Design review of an antibody Fv against a Leptospira polyketide cyclase family protein

The target was a Leptospira protein of the polyketide cyclase/dehydrase and lipid transport family, or possibly one domain of it: MSKTKNTKHISVTIPVAQKVAYEYLSEPKYFPEWASGLCKSISPLGNGEWSIDSPMGQLTAKFTDTNPYGILDHYVIFSPENISYNPLRIIENGEGSELIFTLFQTEGMTPEKFEEDSDWIKKDLEELKGILINKFAH

The starting binder was an antibody Fv with heavy (HC) and light (LC) variable domains: VH: QITLKESGPTLVKPTQTLTLTCTFSGFSLSNSDNIVSWIRQPPGKALEWLASILSNDIKLNNPSLKSRLTVTKDTSKNQVVLTMTNMDPVDTATYYCARGRLFPGFYYTFNIWGQGTLVTVSS VL: DIQMTQSPSSLSTSVGDRVTITCRASQDVSFYLAWYQQKPGKAPKLLIYAADVLKSGVASRFSGSGSGTDFTFTISSLQPEDVATYFCQQNGLGIVTFGQGTKLEIK

Here is the predicted structure of the unmutated complex.
């Protein structure tokens, strides 16, 4: 199917400079601090992959390399056939930043599920905003 | 419309193995983020989660019951099967299967429930 | 294991009254909390997820609040059909636990 999917861009405005927030969020060693529902601990596997201790057992994560564009996309690998893509961006917003997650309505996802996931992601981003403020804003 | 229905024995003797089947319709455990879970409720008492199974065959178990539980699925039949060994009278409860969805961060709820089946464990 | 403690265990009040039920988690569960209504002989019904998000089709008199360890469920004006047992549920670490329940009755 070549048809595009319905999308939602869920975002939060953060009073922390984009460069500061990016440097924290882009380091895999800090992932357990802001993705705590997914990741209790993280360790390197080599080849740009990382082992995650998660509530569902050991998973593999792959992060986007450090870049000047604010790209924080990452993949959580459950199996070679089941890979979760997590599109995440942080861009400048004046002296602060805007953190943006893009949610797609995948095949078989009901409108109710799509809305529920959107609400969940907004709360997750608000919690992450609170972490960044506590660490870096004054 | 999503439905789930529990089936299996209503009377089991102590030490026997209980096998319950959840038959569902209106969703798939094939390449989806749907979760089917087993929850029980002793008469007049709190709900107790037993186990969950995802489309990618990831299984989550109540740690206190892990050694007694097996959960499996047959996606072609839209069925999930719970096996619980060494039944005891304290295991007398209504057993529910429920459907949930996995949210980011491995959060899930039980938004659609079966009607439940009472299983009595007695000599 | 994360324990969920509900308060009160039972409550009797009048139609139109405001009802408040609390859940306390033994560990920080962020906003990974849901509230269920269960009527006698029936399966539970999900009312609120993510601590404060009302499920579609649920009456607006129901609400939730809190994060971390302390959570509150509120019925703004009790109706006769709200007589039920109410449970909280968490799974912030993939392991699910329920509160022991609060039985709500009308005087």
């Amino acid at each position: 199917m070549s048809k595009t999917k319905n999308t939602k861009h869920i975002s939060v405005t953060i009073p922390v400079a984009q460069k500061v927030a990016y440097e924290y969020l882009s380091e895999p060693k800090y992932f357990p601090e802001w993705a705590s529902g997914l990741c209790k601990s993280i360790s390197p596997l080599g080849n740009g992959e990382w082992s995650i201790d998660s509530p569902m057992g050991q998973l593999t994560a792959k992060f986007t390399d450090t870049n000047p564009y604010g790209i924080l996309d990452h993949y959580v690998i459950f199996s070679p056939e089941n890979i979760s893509y997590n599109p995440l961006r942080i861009i400048e917003n004046g002296e602060g930043s805007e953190l943006i997650f893009t949610l797609f309505q995948t095949e078989g996802m009901t409108p109710e599920k799509f809305e529920e996931d959107s609400d969940w992601i907004k709360k997750d981003l608000e919690e992450l905003k609170g972490i960044l403020i506590n660490k870096f804003a004054h | 419309q999503i439905t789930l229905k529990e089936s299996g024995p209503t009377l089991v003797k102590p030490t026997q193995t209980l096998t319950l089947t959840c038959t569902f319709s209106g969703f798939s455990l094939s390449n989806s983020d749907n979760i089917v879970s087993w929850i029980r409720q002793p008469p007049g008492k709190a709900l107790e989660w037993l186990a969950s199974i995802l489309s990618n065959d990831i299984k989550l178990n109540n740690p206190s019951l892990k050694s007694r539980l097996t959960v499996t699925k047959d996606t072609s039949k839209n069925q999930v099967v719970l096996t619980m060994t060494n039944m005891d009278p304290v295991d007398t409860a209504t057993y529910y299967c429920a459907r949930g969805r996995l949210f980011p961060g491995f959060y899930y709820t039980f938004n659609i429930w079966g009607q439940g089946t009472l299983v009595t464990v007695s000599s | 294991d994360i324990q969920m403690t509900q308060s009160p265990s039972s409550l009797s009040t009048s139609v139109g009254d405001r009802v408040t039920i609390t859940c306390r988690a033994s560990q920080d569960v962020s906003f990974y909390l849901a509230w269920y209504q269960q009527k006698p002989g029936k399966a539970p019904k999900l009312l609120i997820y993510a601590a404060d998000v009302l499920k579609s089709g649920v009456a607006s008199r129901f609400s939730g609040s809190g994060s971390g360890t302390d959570f509150t469920f509120t019925i703004s004006s009790l109706q006769p059909e709200d007589v039920a047992t109410y449970f909280c549920q968490q799974n912030g670490l993939g392991i699910v636990t329920f509160g022991q329940g609060t039985k709500l009755e009308i005087k």

The site combined a charged helical stretch from E112 to E127, with W120 in its middle, loops around G37 and M56, and neighboring strand residues such as F78. Binder residues carry an HC or LC label here, and unlabeled residues belong to the target. Numbering is sequential along each chain and follows no antibody scheme. Every structure and effect on binding came from computation, and none was measured. Each mutant was compared with its parent, the best design up to that point.

The first mutation, HC S32F, replaced a CDR-H1 serine that had no consistent contact with the target. On a quick computational pass, it seemed to help binding. The phenylalanine lay against F78 and N82, and covering this strand surface probably outweighed the loss of a salt bridge between HC D33 and K113. This mutant became the parent.

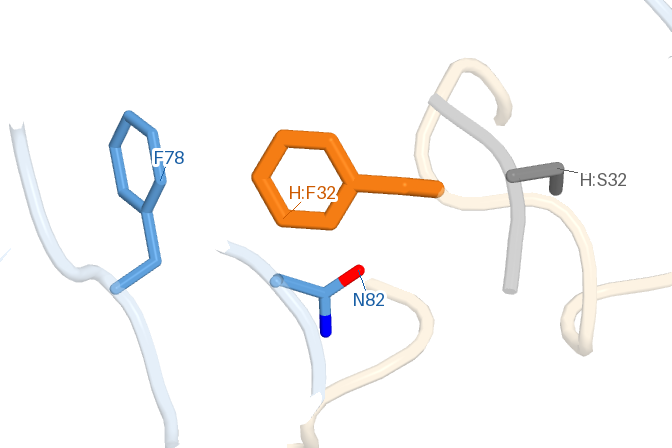
HC S32F beside F78 and N82, with the old side chain gray, the new one orange and target residues blue. Throughout, dashed lines are the polar contacts of just the one model drawn; the text goes by what most predictions agree on, which may be fewer bonds.

LC L93T and LC G94R changed two CDR-L3 residues that only grazed P55. In this variant, the predicted interaction with the target was preserved. The threonine made no stable contact, while the arginine formed a salt bridge with D53 and hydrogen bonds to the S54 and P55 backbone. These may only have repaid the cost of desolvating and ordering an arginine. Neither mutation was kept.

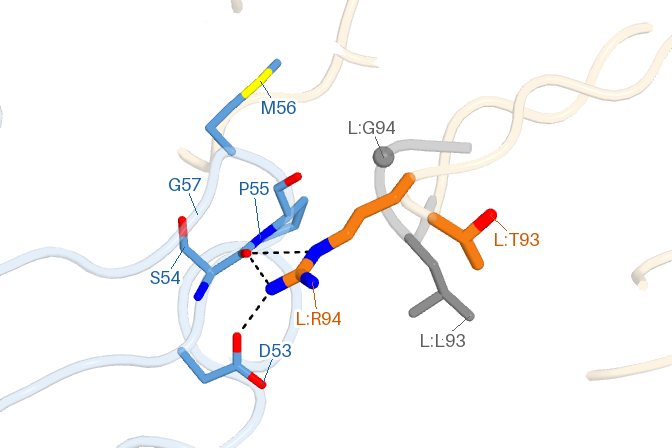
LC G94R and LC L93T near target residues D53 to G57.

LC D52E lengthened a CDR-L2 acid that formed a salt bridge with K123. Modeling suggested that the binder lost affinity for the target. The bridge survived, so the contacts did not explain the loss, although the longer side chain may have fitted less comfortably. The aspartate stayed.

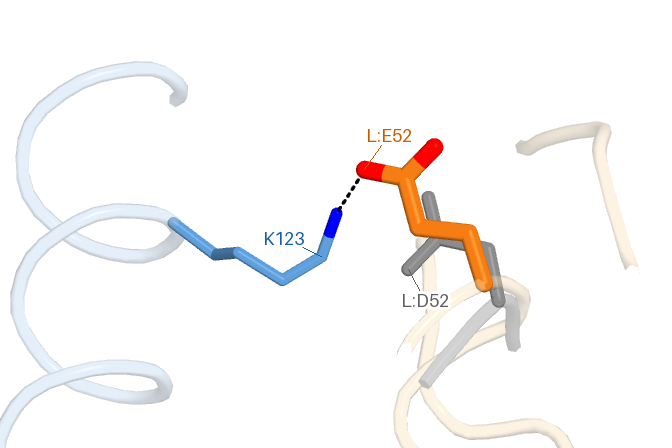
LC D52E beside K123.

HC P104F replaced a CDR-H3 proline that rested against D117, W120 and I121. With this mutation, computed affinity held steady. The phenylalanine kept I121 and reached F101 but left D117 and W120, apparently an even trade, and the parent was unchanged.

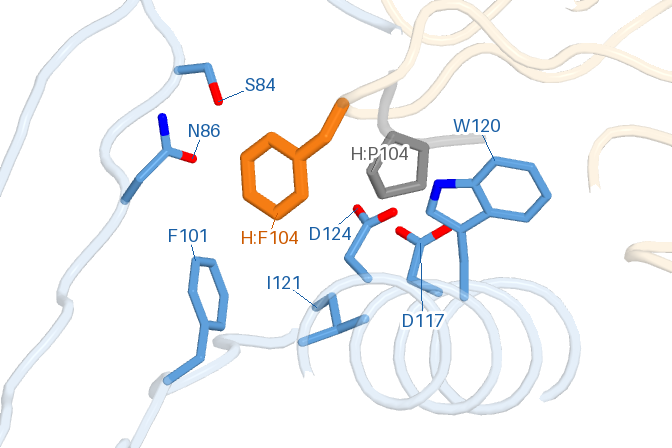
HC P104F among F101, D117, W120 and I121.

LC L93W enlarged the leucine at the edge of P55. By the calculation, it appeared to be neutral. The indole spread over C39, K40, S54 and P55, but the broader contact brought no evident benefit, and the mutant was set aside.

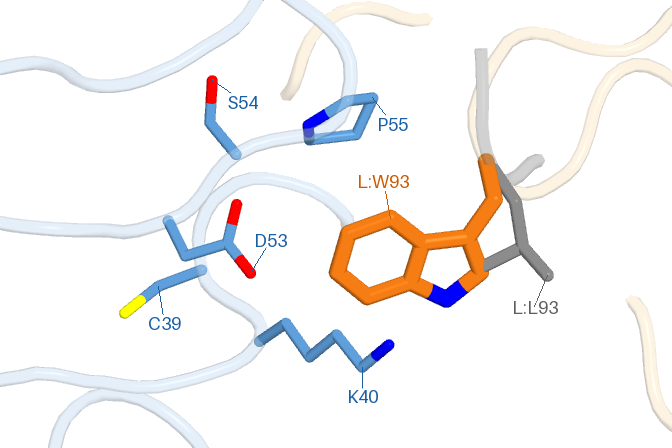
LC L93W with C39, K40, S54 and P55.

LC D52S removed the charge paired with K123. At first look, the mutant seemed binding-neutral in the model. Serine hydrogen-bonded to K123, and HC D33 regained its bridge to K113. A short polar side chain therefore seemed sufficient at LC 52, though the parent kept its aspartate.

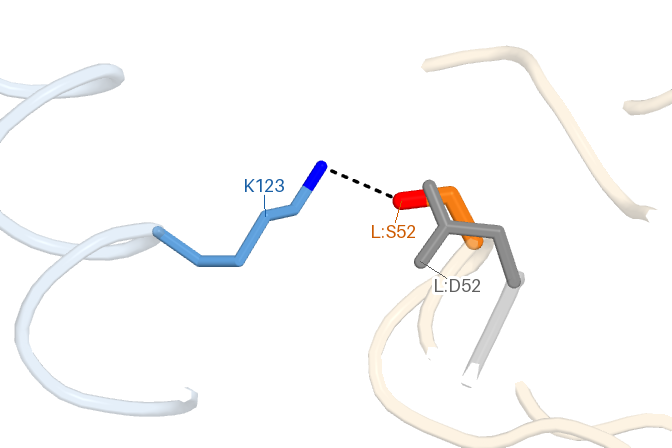
LC D52S beside K123.

LC Y32W exchanged a CDR-L1 tyrosine that lay against G37 and W120. In this variant, the modeled interaction was about as strong as before. Tryptophan touched the same two residues, suggesting that a larger ring had little more to reach, and it was not adopted.

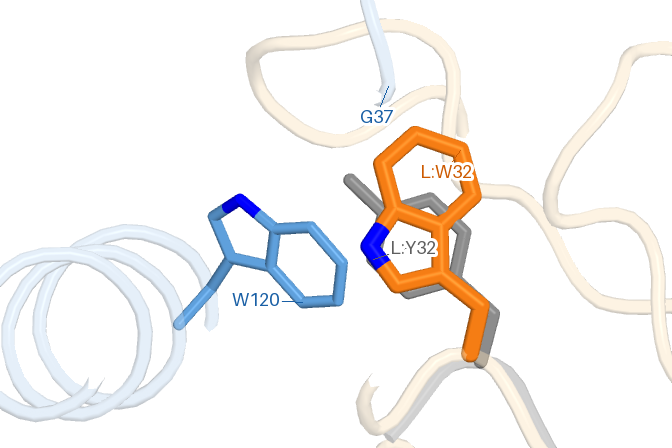
LC Y32W with G37 and W120.

HC L102F, HC Y107N and LC Y32D came together. The leucine had made a backbone hydrogen bond with K113, both tyrosines had touched W120, and LC Y32 had also met G37. Modeling suggested that the binder retained its affinity. HC F102 kept the hydrogen bond and added M56 and F78. HC N107 stayed on W120 and LC Y49 joined it, but LC D32 only brushed that ring and HC P104 left it. Gains and losses may have canceled, and none of the three was kept.

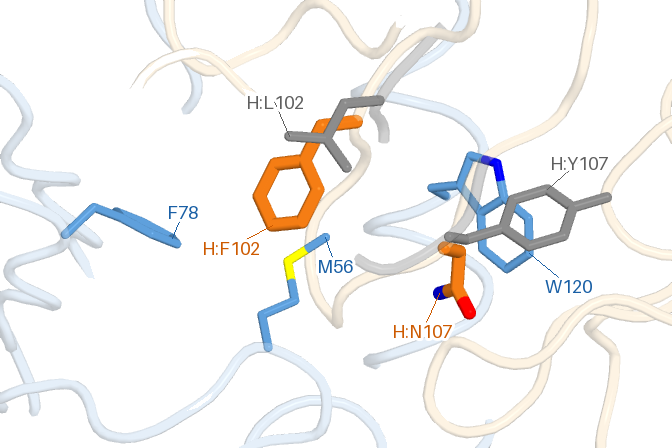
HC L102F and HC Y107N with M56, F78 and W120.

LC Y32R put a positive charge in place of the tyrosine on G37 and W120. With this mutation, predicted affinity climbed. Arginine stayed against W120 and gave up G37, so no added contact explained the gain. A cation against the indole, near an acid-rich helix, was a plausible reason. This mutant became the parent.

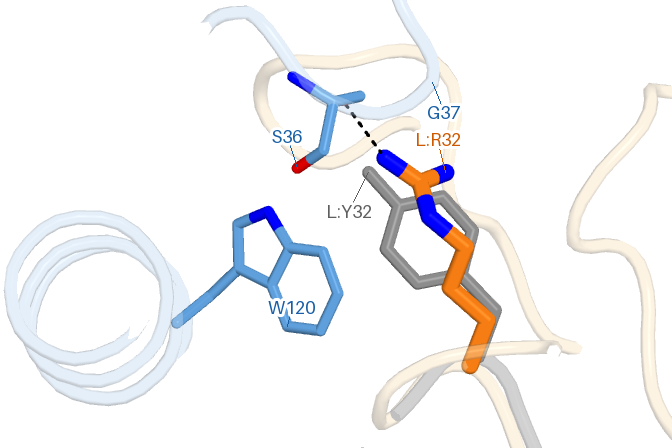
LC Y32R with S36, G37 and W120.

HC F103R and LC L93A replaced a ring lying on E116 and W120 and the leucine skimming P55. By the calculation, the pair appeared to compromise binding. The arginine kept both neighbors and formed a salt bridge with E116, the alanine still skimmed P55, and HC P104 lost I121. The bridge may not have paid for poorer CDR-H3 packing, but neither mutation was tested alone. Both were dropped.

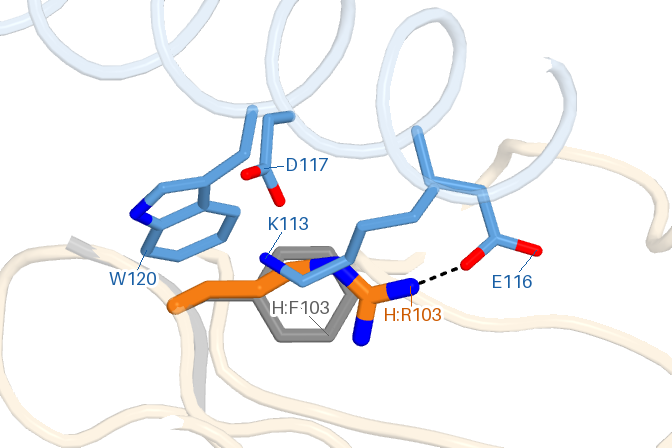
HC F103R among K113, E116, D117 and W120.

The next mutant combined HC L54F, HC F106L and LC L93W. In the parent, HC L54 in CDR-H2 touched M56, HC F106 lay among L38, S54, M56, L59 and F78, and LC L93 hardly reached P55. On a quick computational pass, the combination seemed to help binding. HC F54 held M56, HC L106 settled on P55 and M56, and LC W93 covered G37 through K40 as well as P55. Elsewhere, HC L60 reached P55 and LC K55 paired with E116, while LC A50 left K123. Since LC L93W had been neutral alone in an earlier parent, the gain may have required its partners or the changed background. All three were carried forward.

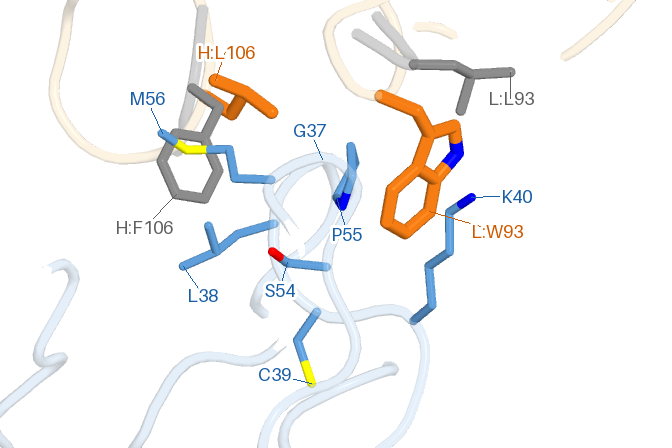
HC F106L and LC L93W with G37 to K40 and S54 to M56.

LC R32Y reverted the arginine, which by then both lay on W120 and hydrogen-bonded to the S36 backbone. In this variant, the predicted interaction was weakened. Tyrosine touched G37 and W120 but lacked the hydrogen bond, and nearby packing shifted in both directions. Arginine had now outperformed tyrosine in two backgrounds, probably through its charged, hydrogen-donating tip, and it stayed.

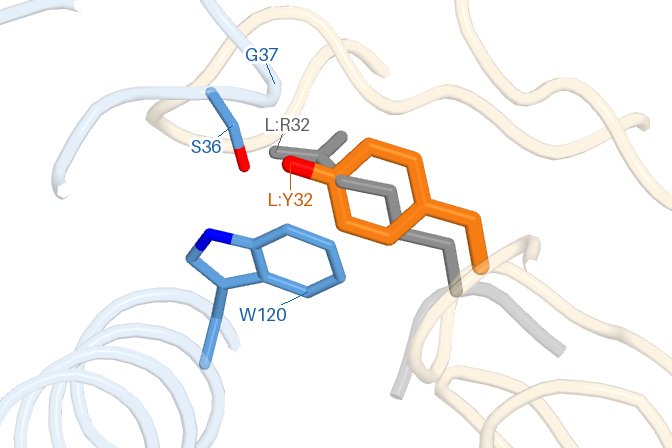
LC R32Y with S36, G37 and W120.

HC F103H put a smaller, polar ring where phenylalanine touched E116 and W120. Modeling suggested that the binder gained affinity. Histidine kept both contacts, added K113 and hydrogen-bonded to D117, while HC P104 left D117 and LC W93 reached S36. A ring able to both pack and hydrogen-bond probably suited this charged helix better. The mutant became the parent.

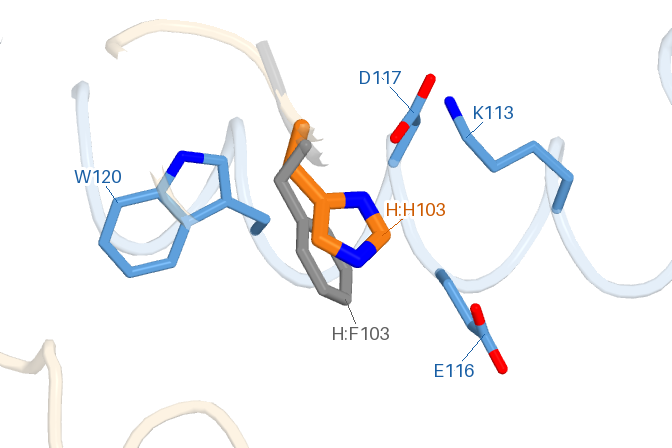
HC F103H among K113, E116, D117 and W120.

HC F32I, LC F31H and LC W93G changed three aromatics, which respectively touched F78 and N82, K123, and S36 through K40 plus P55. With these mutations, computed affinity slipped. HC I32 kept only N82, LC H31 touched W120 and K123, and LC G93 made just a glancing contact with P55. Uncovering F78 and the loop was a likely cause, though the three effects could not be separated. The parent stood.

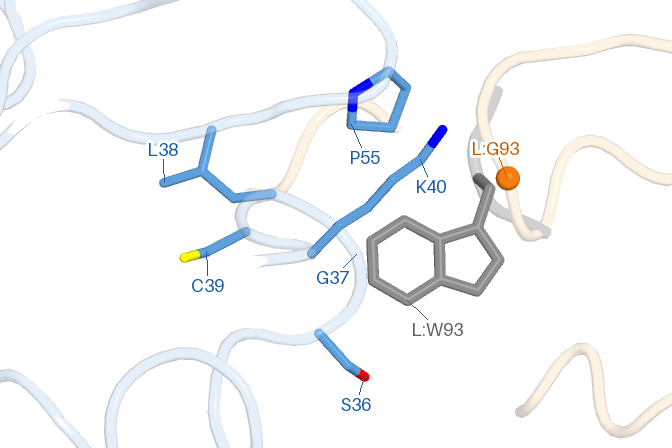
LC W93G with S36 to K40 and P55.

HC G105Y added a large side chain at a CDR-H3 glycine that brushed G37 and L38. By the calculation, it appeared to be neutral. Tyrosine met A35, L38 and D124, with a hydrogen bond to H74 and a backbone one to L38. However, HC P104 and LC R32 both lost their hold on W120, which may have offset the gains. The glycine was retained.

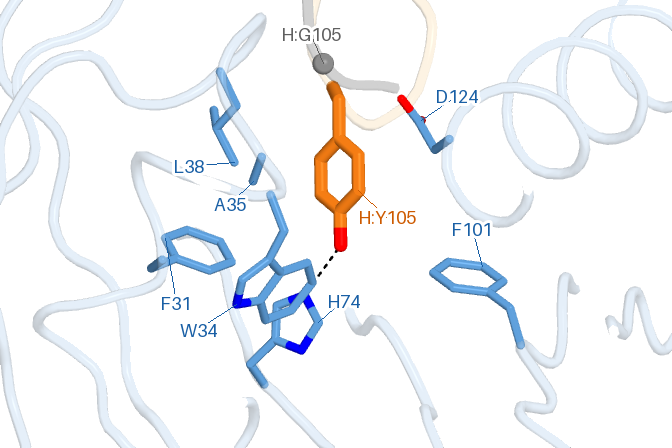
HC G105Y among A35, L38, H74 and D124.

HC R101L and HC Y107H replaced CDR-H3 residues resting on K113 and W120, respectively. At first look, the pair seemed to help binding in the model. Leucine kept the K113 contact without placing a positive charge beside it, and histidine kept W120 while hydrogen-bonding to D124. Either could have accounted for the gain, which came even though HC P104 and LC R32 left W120. Both were carried forward.

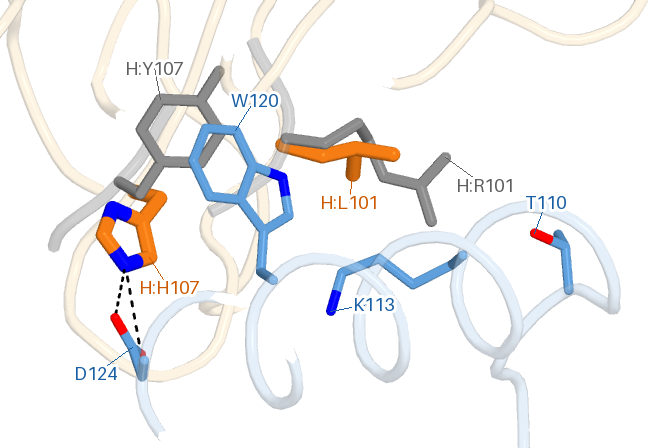
HC R101L and HC Y107H with K113, W120 and D124.

HC D33E, LC S56Y and LC W93E altered an acid paired with K113, a serine just reaching E112, and the tryptophan spanning the G37 loop and P55. In this variant, the predicted interaction was preserved. HC E33 kept the salt bridge and LC Y56 lay against E112, while LC E93 only grazed K40. New CDR-H2 contacts with M56 and G57 may have helped make up for the lost indole. The mutant was not adopted.

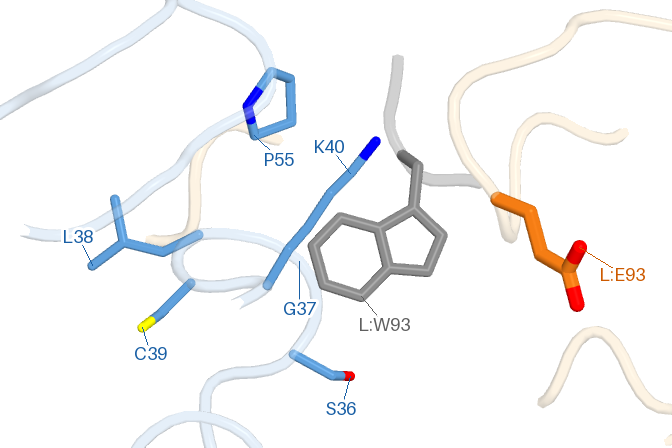
LC W93E with S36 to K40 and P55.

The best design overall carried HC S32F, HC L54F, HC R101L, HC F103H, HC F106L, HC Y107H, LC Y32R and LC L93W, and was predicted to bind far better than the starting Fv: VH: QITLKESGPTLVKPTQTLTLTCTFSGFSLSNFDNIVSWIRQPPGKALEWLASIFSNDIKLNNPSLKSRLTVTKDTSKNQVVLTMTNMDPVDTATYYCARGLLHPGLHYTFNIWGQGTLVTVSS VL: DIQMTQSPSSLSTSVGDRVTITCRASQDVSFRLAWYQQKPGKAPKLLIYAADVLKSGVASRFSGSGSGTDFTFTISSLQPEDVATYFCQQNGWGIVTFGQGTKLEIK

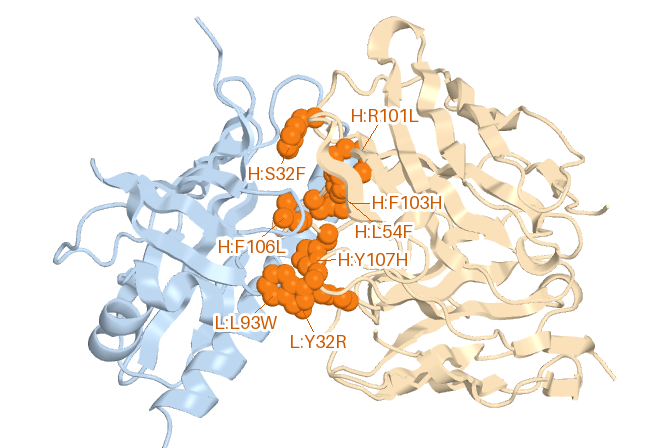
The final complex, with the target pale blue, the binder pale orange and side chains changed from the start as orange spheres.

Along the helix, the predictions favored rings that lay against W120 and hydrogen-bonded to a neighboring acid, as HC H103 did with D117 and HC H107 with D124. The latter was only tested together with the uncharged HC L101 beside K113. They also favored arginine over an aromatic at LC 32, where it ended up bonded to S36 and E127. LC F31 and LC Y49 completed the cover of W120, and a short polar residue at LC 52 suited K123.

On the strands and loops, the predictions favored phenylalanine at HC 32 against F78 and N82, and hydrophobic residues at HC 54, HC 58, HC 60 and HC 106 around P55 and M56. Tryptophan at LC 93 covered much of the loop surface but was never shown to be essential. The models disfavored glutamate at LC 52, tyrosine at LC 32, HC F103R paired with LC L93A, and the joint replacement of HC F32, LC F31 and LC W93. Added bulk at HC 104 or HC 105, which traded contact with W120 for contacts elsewhere, brought no predicted gain.